The target is a YiiX/YebB-like N1pC/P60 family cysteine hydrolase from Apilactobacillus.

Target sequence: MRNGDLLFVRSKNSKLEQMIADSTSQKHDYTHVGILIDKHVVNATTKYGCIKESLDEFISEQKAPIDIFRIMNKRIDFDLIRQRAEAMLGLPYNHSFLQANKGLYCSELITEIFKDYHIFQLEPLKFGTGEQVKYWEQYYQKLGLTLPKDELGSSPNSLVDSDKLKFVETIKKAG

Starting minibinder sequence: LRNDRPAVVASTLFYLGQQEDDMRELARQGRFDEAPYREFRDDLRKYLRKPPRPVAPTIRRLLALAAELVRQARQ

In silico complex, binder last:
């Protein structure tokens, strides 16, 4: 693994995680993403907001295999990437998934770190069909909102589909 | 690092509320598998080590809920 590598995980320990996986892709079932910076993972977490934790701690928290992807752009200034990631530490998690709101959701942290490099494209938020839509309507109601329409954002599953990423390796878990 | 800012507290309380709703729905469905309730309890215990300070009372209430749900699942 190298600095700037992206760690994609498939944790489905909560209804939210299950709905993210089910609603955002039929090809992949990722639920979270973090970035490797100096032997640490920087990620926006629902529990702690934007934090930096050791790579070993991050791996130990996962029950499923972790897929590592690398951005294939040799012009990325890693000092800038590190600076951006560090500036985001301590921000709250953005539960609304609306990028105009305060805080960051997991893939939002990644797209903000790499803004201006044209690695990722934002797309309309996906809420699935049927029961999935009903789940998300109730979710947004708890935030005092209606289900958003035409809002641009991302998910781990939309990030992993970028043609600028290459698969590097899987960290397997006994579980 | 502990973060007591109002935006972080609100974000954390929303997260905990979602977790509580998930557990109560499982219980309403009559689920007798204690594993999800034990995982909820263990996660809350880990979180209680360094919570945003205004959130700690909510975590303690949810620990009591988790313990009750584990007990009910074992019956």
């Amino acid at each position: 693994m190298r600095n700037g590598d992206l760690l994609f995980v498939r944790s489905k320990n909560s209804k939210l995680e299950q709905m993210i996986a089910d609603s955002t892709s039929q090809k992949h079932d990722y639920t979270h993403v973090g970035i490797l910076i100096d032997k640490h993972v920087v990620n926006a977490t629902t529990k702690y907001g934007c934090i930096k934790e050791s790579l070993d701690e991050f791996i130990s928290e996962q029950k499923a295999p972790i897929d590592i992807f690398r951005i294939m752009n040799k012009r990325i200034d890693f000092d800038l990437i590190r600076q951006r990631a560090e500036a985001m530490l301590g921000l709250p998690y953005n539960h609304s998934f609306l990028q105009a709101n305060k805080g960051l959701y997991c893939s939002e942290l990644i797209t903000e770190i790499f803004k201006d490099y044209h690695i990722f494209q934002l797309e309309p938020l996906k809420f699935g069909t049927g029961e999935q839509v009903k789940y998300w309507e109730q979710y947004y109601q708890k935030l005092g909102l209606t289900l958003p329409k035409d809002e641009l954002g991302s998910s781990p599953n939309s990030l992993v589909d970028s043609d600028k990423l290459k698969f590097v390796e899987t960290i397997k878990k006994a579980g | 690092l502990r973060n007591d800012r109002p935006a972080v507290v609100a974000s954390t309380l929303f997260y905990l509320g979602q977790q509580e709703d998930d557990m109560r729905e499982l219980a309403r469905q009559g689920r007798f598998d204690e594993a999800p309730y034990r995982e909820f309890r263990d996660d809350l215990r880990k979180y209680l080590r360094k919570p945003p300070r205004p959130v700690a009372p909510t975590i303690r209430r949810l620990l009591a809920l988790a313990a009750e749900l584990v007990r009910q699942a074992r019956q």

All structures and binding outcomes here are computed predictions, with no experimental measurements behind them.

## Candidate 1: F14E

With F14E, the modelled interaction gets much weaker than in the starting design. Phe14, in binder helix 1, lies against target His95, Tyr139, Lys142 and Leu143, whereas the glutamate variant cannot be placed reliably. A carboxylate is probably a poor substitute for a nonpolar ring in this pocket, despite the nearby lysine. The starting sequence remains the working design.

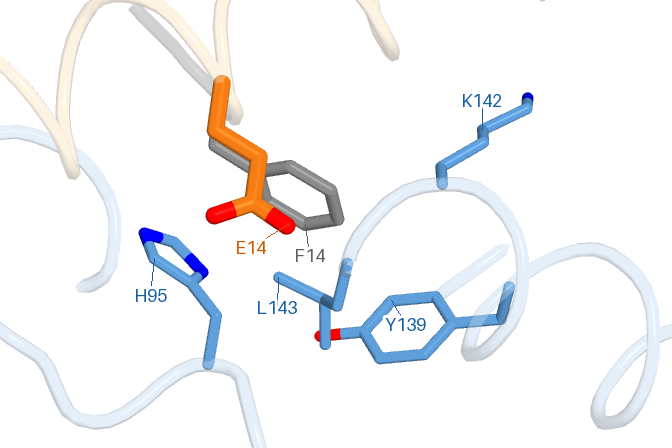
F14E laid onto the earlier pose, with the old side chain gray, the new one orange, and target His95, Tyr139, Lys142 and Leu143 blue. These views use one predicted model apiece and draw its polar contacts as dashes; some don't hold up in repeat predictions, and the text doesn't count them.

## Candidate 2: E25D

E25D is predicted to be beneficial and enters the working design. It shortens a helix 1 side chain while keeping its negative charge. Neither residue makes a lasting contact with the target, so the contacts do not explain the gain.

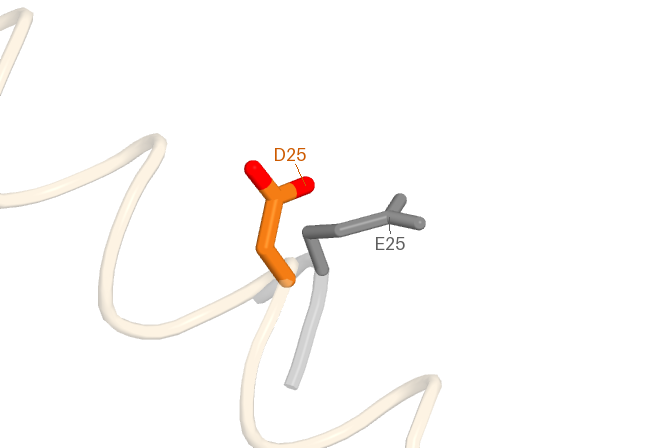
E25D, with no target residue close enough to draw.

## Candidate 3: D43Y

The D43Y candidate is predicted to bind far worse and is set aside. Asp43, in binder helix 2, forms a salt bridge with target Lys47. Tyrosine instead rests against Lys47 and its neighbour Tyr48, and this packing apparently fails to make up for the lost charge pair.

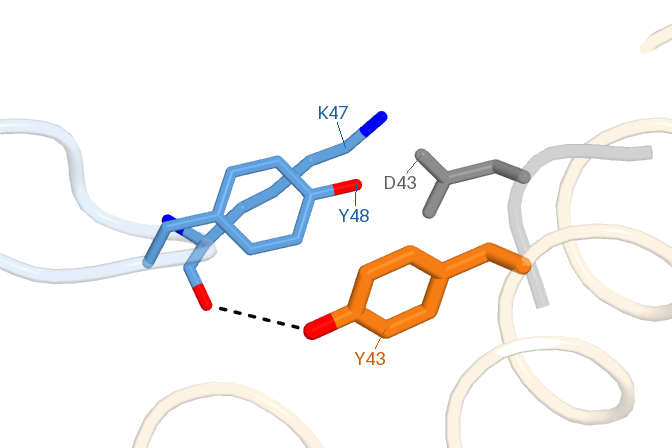
D43Y beside target Lys47 and Tyr48.

## Candidate 4: V8I+T12R

V8I+T12R is expected to give a much stronger binder, and both helix 1 changes are kept. Ile8 meets target Pro92 as valine does, but with one more carbon. Thr12 has no consistent partner, whereas the longer Arg12 reaches target Tyr48. Binder Asp22 also recovers a hydrogen bond, seen in the starting model, to the backbone of target Lys15. Fuller packing may account for the gain, though neither change can be credited alone.

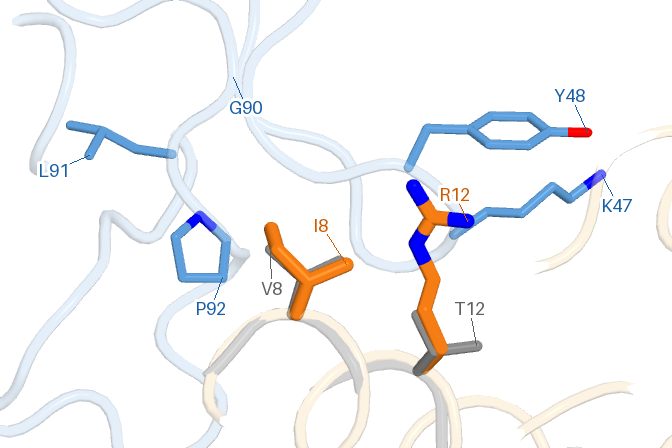
V8I+T12R with target Lys47, Tyr48, Gly90, Leu91 and Pro92.

## Candidate 5: K46R+R53P+R60E

Together, K46R+R53P+R60E are predicted to be strongly deleterious, and none is retained. Lys46, in binder helix 2, only grazes target Tyr48, while Arg53 and Arg60 in helix 3 have no regular target partners. Even so, the candidate finds no dependable binding position. Proline could disturb helix 3, and removing two arginines makes the binder more negative, but these possibilities cannot be separated here.

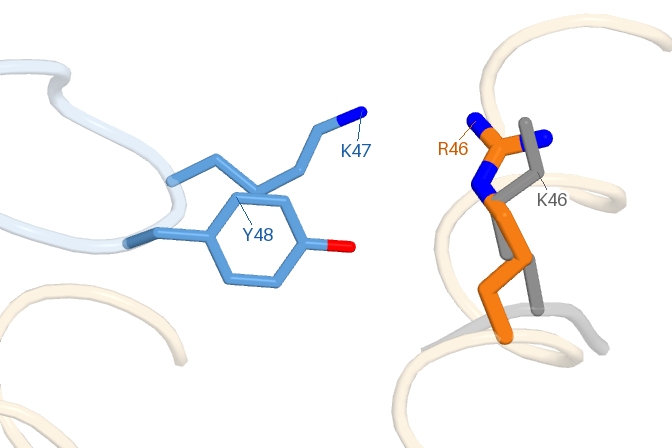
K46R laid onto the earlier pose, near target Lys47 and Tyr48.

## Candidate 6: T58A

T58A is predicted to be about neutral, and the working design keeps Thr58. Neither side chain engages the target persistently from this helix 3 position, which fits the apparent tolerance for a smaller residue.

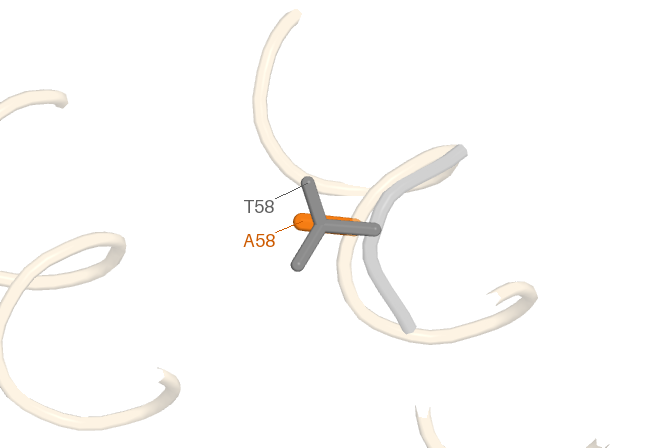
T58A, with no target residue within drawing distance.

## Candidate 7: S11Q+D43L

The modelled interaction becomes far weaker with S11Q+D43L, so the pair is dropped. Ser11, in binder helix 1, hydrogen-bonds to the backbone of target Tyr93 and uses both its side chain and its backbone to bond with target His95. Glutamine may be too long for this close arrangement, and Leu43 cannot replace the salt bridge to target Lys47. Either change could explain why no convincing complex emerges.

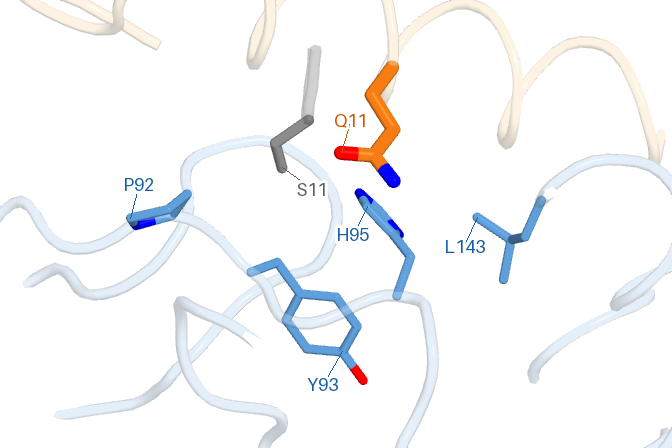
S11Q laid onto the earlier pose, with target Pro92, Tyr93, His95 and Leu143.

## Candidate 8: R5L+R12F

R5L+R12F is expected to yield a much weaker binder and is not adopted. In the binder's N-terminal loop, Leu5 loses the hydrogen bond that Arg5 makes to the backbone of target Gly90. Phe12 leans on target Lys47 instead of Tyr48, and binder Tyr47 loses both its bond to the Lys47 backbone and its packing with Tyr48. A new salt bridge from binder Asp4 to target Lys102 appears insufficient to offset this rearrangement.

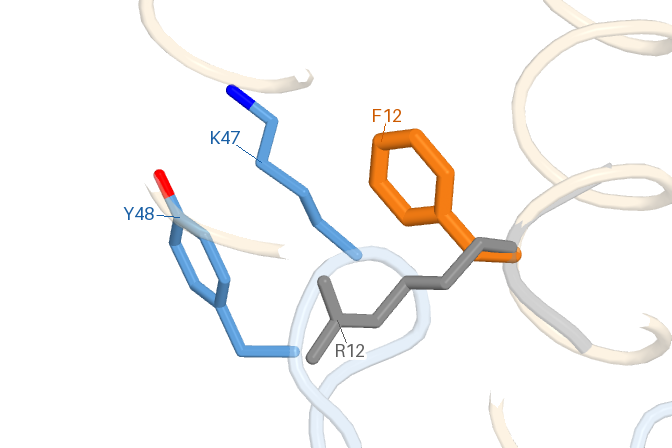
R12F beside target Lys47 and Tyr48.

## Candidate 9: R12W+D22N

A binder carrying R12W+D22N is predicted to bind much worse, leaving the working design as it is. The changes replace the arginine that lies against target Tyr48 and the aspartate that bonds to the backbone of target Lys15, and the resulting placement is uncertain. A rigid indole may fit less readily than flexible arginine, or a neutral amide may accept the backbone bond less well than a carboxylate.

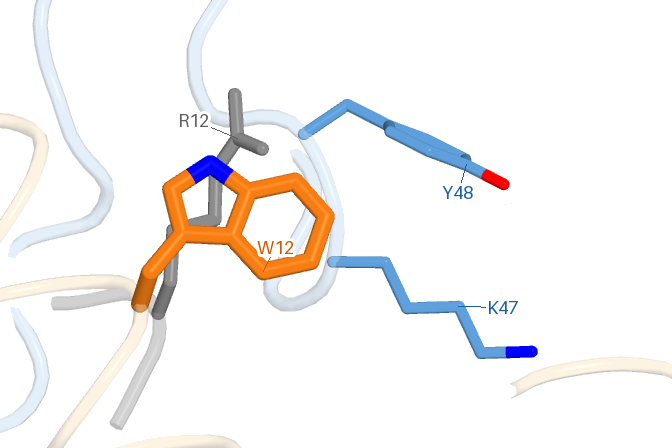
R12W with target Lys47 and Tyr48.

## Candidate 10: R60E

On its own, R60E is predicted to be highly deleterious and is discarded. Neither residue holds a target contact from helix 3, yet the interface shifts. Binder Tyr47 lets go of target Lys47 and Tyr48, while binder Leu1, Arg2 and Asp4 pick up target Leu91, Gly90 and Lys102, respectively. The charge reversal presumably acts indirectly, through the fold or overall electrostatics, and may also contribute to the result for candidate 5.

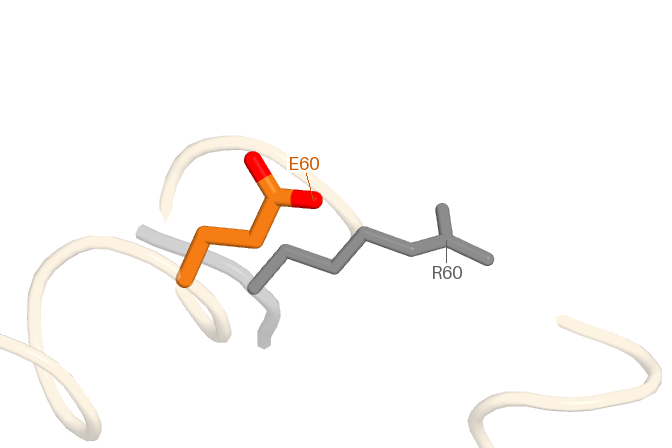
R60E, with the old binder laid onto the new pose and no target residue near enough to show.

## Candidate 11: F14N

F14N makes the modelled interaction much weaker, and Phe14 stays. As with glutamate, no reliable binding arrangement is found. Because asparagine is uncharged, the shared problem is probably the loss of a large nonpolar surface against target His95, Tyr139, Lys142 and Leu143.

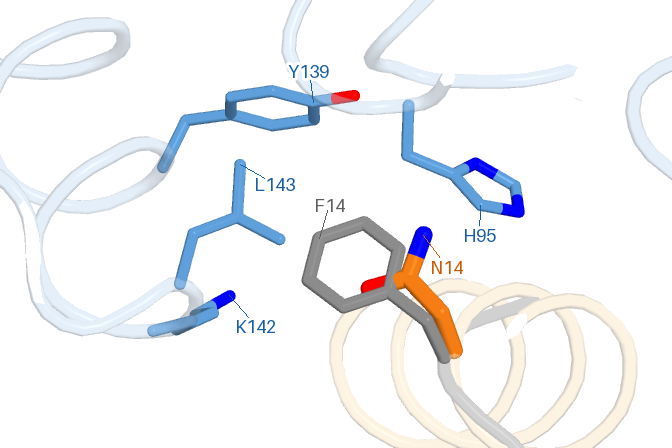
F14N laid onto the earlier pose, among target His95, Tyr139, Lys142 and Leu143.

## Candidate 12: Y15Q+D21Q+D22L

Far worse binding is predicted for Y15Q+D21Q+D22L, which is not carried forward. Along helix 1 of the working design, Tyr15 covers target Thr46 and Lys47, Asp21 forms a salt bridge with target Lys142, and Asp22 bonds to the backbone of target Lys15. The candidate gives up an aromatic ring and two charges at once and has no well-defined placement, so the cost of each change is unknown.

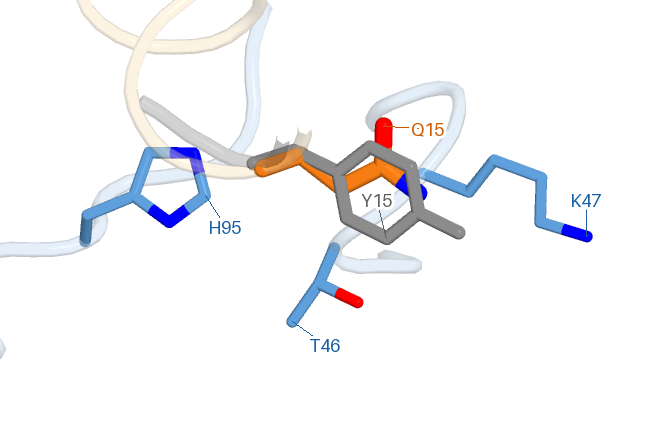
Y15Q laid onto the earlier pose, near target Thr46, Lys47 and His95.

## Candidate 13: R5H+A10E+P51A

With R5H+A10E+P51A, the modelled interaction gets stronger, and all three changes join the working design. His5 gives up the bond to the backbone of target Gly90, and neither position 10 in helix 1 nor loop position 51 steadily touches the target before or after. The contacts leave the gain unexplained, but suggest that the Gly90 bond, also lost in candidate 8, is dispensable.

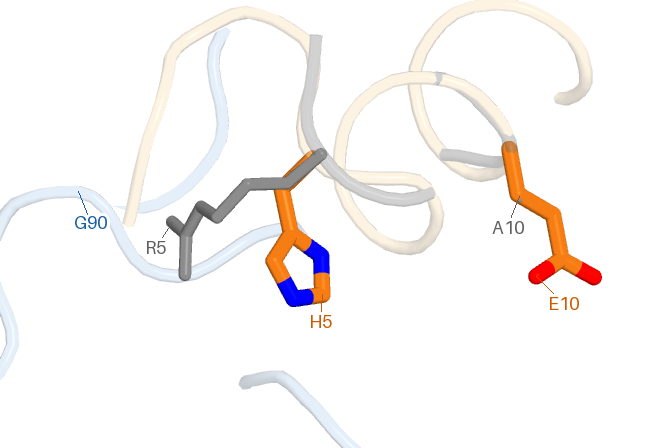
R5H+A10E with target Gly90.

## Candidate 14: D22W

The D22W candidate is expected to be a weaker binder, so Asp22 is retained. Tryptophan sits against target Ser14 in place of the hydrogen bond to the neighbouring Lys15 backbone. Binder Gln18 also loses its bond to target Lys142, although binder Glu39 gains a salt bridge with target Lys63. The lost hydrogen bonds plausibly outweigh the new contacts.

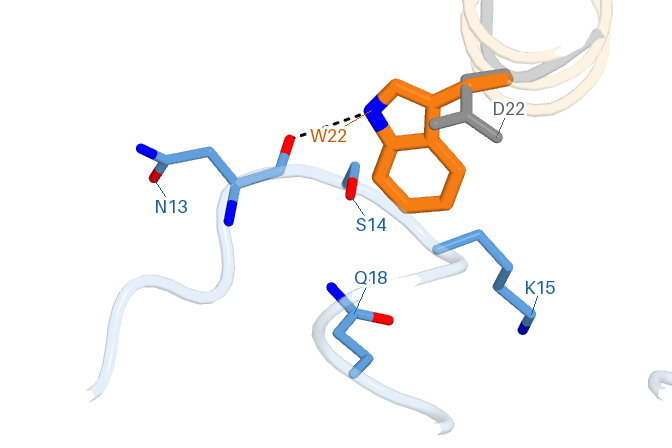
D22W near target Asn13, Ser14, Lys15 and Gln18.

## Candidate 15: L1I+Q18F

L1I+Q18F is predicted to be deleterious and is not kept. At the binder's N terminus, Leu1 only brushes target Gly90, Leu91 and Pro92, whereas Ile1 settles on Leu91. In helix 1, Gln18 lies against target Tyr139 and hydrogen-bonds to Lys142. Phe18 forfeits that bond and contacts target His95, Tyr139, Lys142 and Leu143, while binder Phe14 loses its hold on Tyr139 and Lys142. The two rings seem to compete for one pocket, though an effect of L1I cannot be excluded.

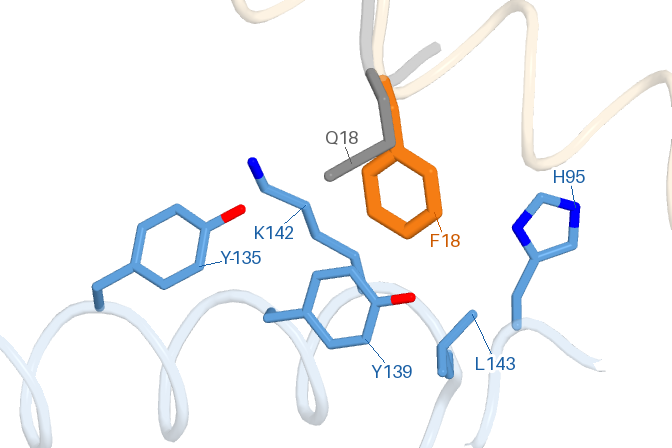
Q18F among target His95, Tyr135, Tyr139, Lys142 and Leu143.

## Final design

The best design overall is candidate 13, which carries R5H+V8I+A10E+T12R+E25D+P51A. It is predicted to bind far better than the starting design, and its interface is modelled with confidence.

Final sequence: LRNDHPAIVESRLFYLGQQEDDMRDLARQGRFDEAPYREFRDDLRKYLRKAPRPVAPTIRRLLALAAELVRQARQ

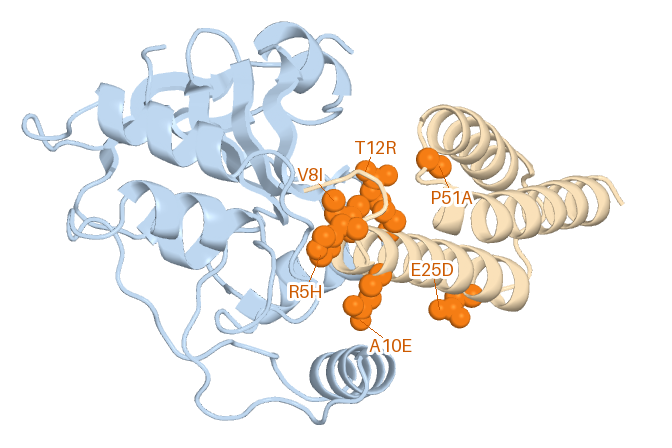
The final complex, with the target pale blue, the binder pale orange and side chains that differ from the start as orange spheres.

## What the predictions favor

Binder helix 1 carries most of the interface. The predictions most clearly favor a large nonpolar ring at position 14, facing target His95, Tyr139, Lys142 and Leu143. They also favor polar partners nearby: Gln18 and Asp21 for target Lys142, and Asp22 for the target Lys15 backbone. Small, hydrogen-bonding Ser11 suits target Tyr93 and His95, and aromatic Tyr15 suits target Thr46 and Lys47. Branched Ile8 and long, flexible Arg12 cover target Pro92 and Tyr48, respectively. Of these binder positions, only 14 and 22 are tested singly.

Beyond helix 1, the predictions favor keeping binder Tyr47 against target Lys47 and Tyr48, and retaining Asp43, although its salt bridge to Lys47 is not among the final model's main contacts. They argue against polar residues at binder position 14, bulky aromatics at 22 or 43 and a charge reversal at 60. Less certainly, they also disfavor aromatics at 12 or 18 and a longer side chain at 11.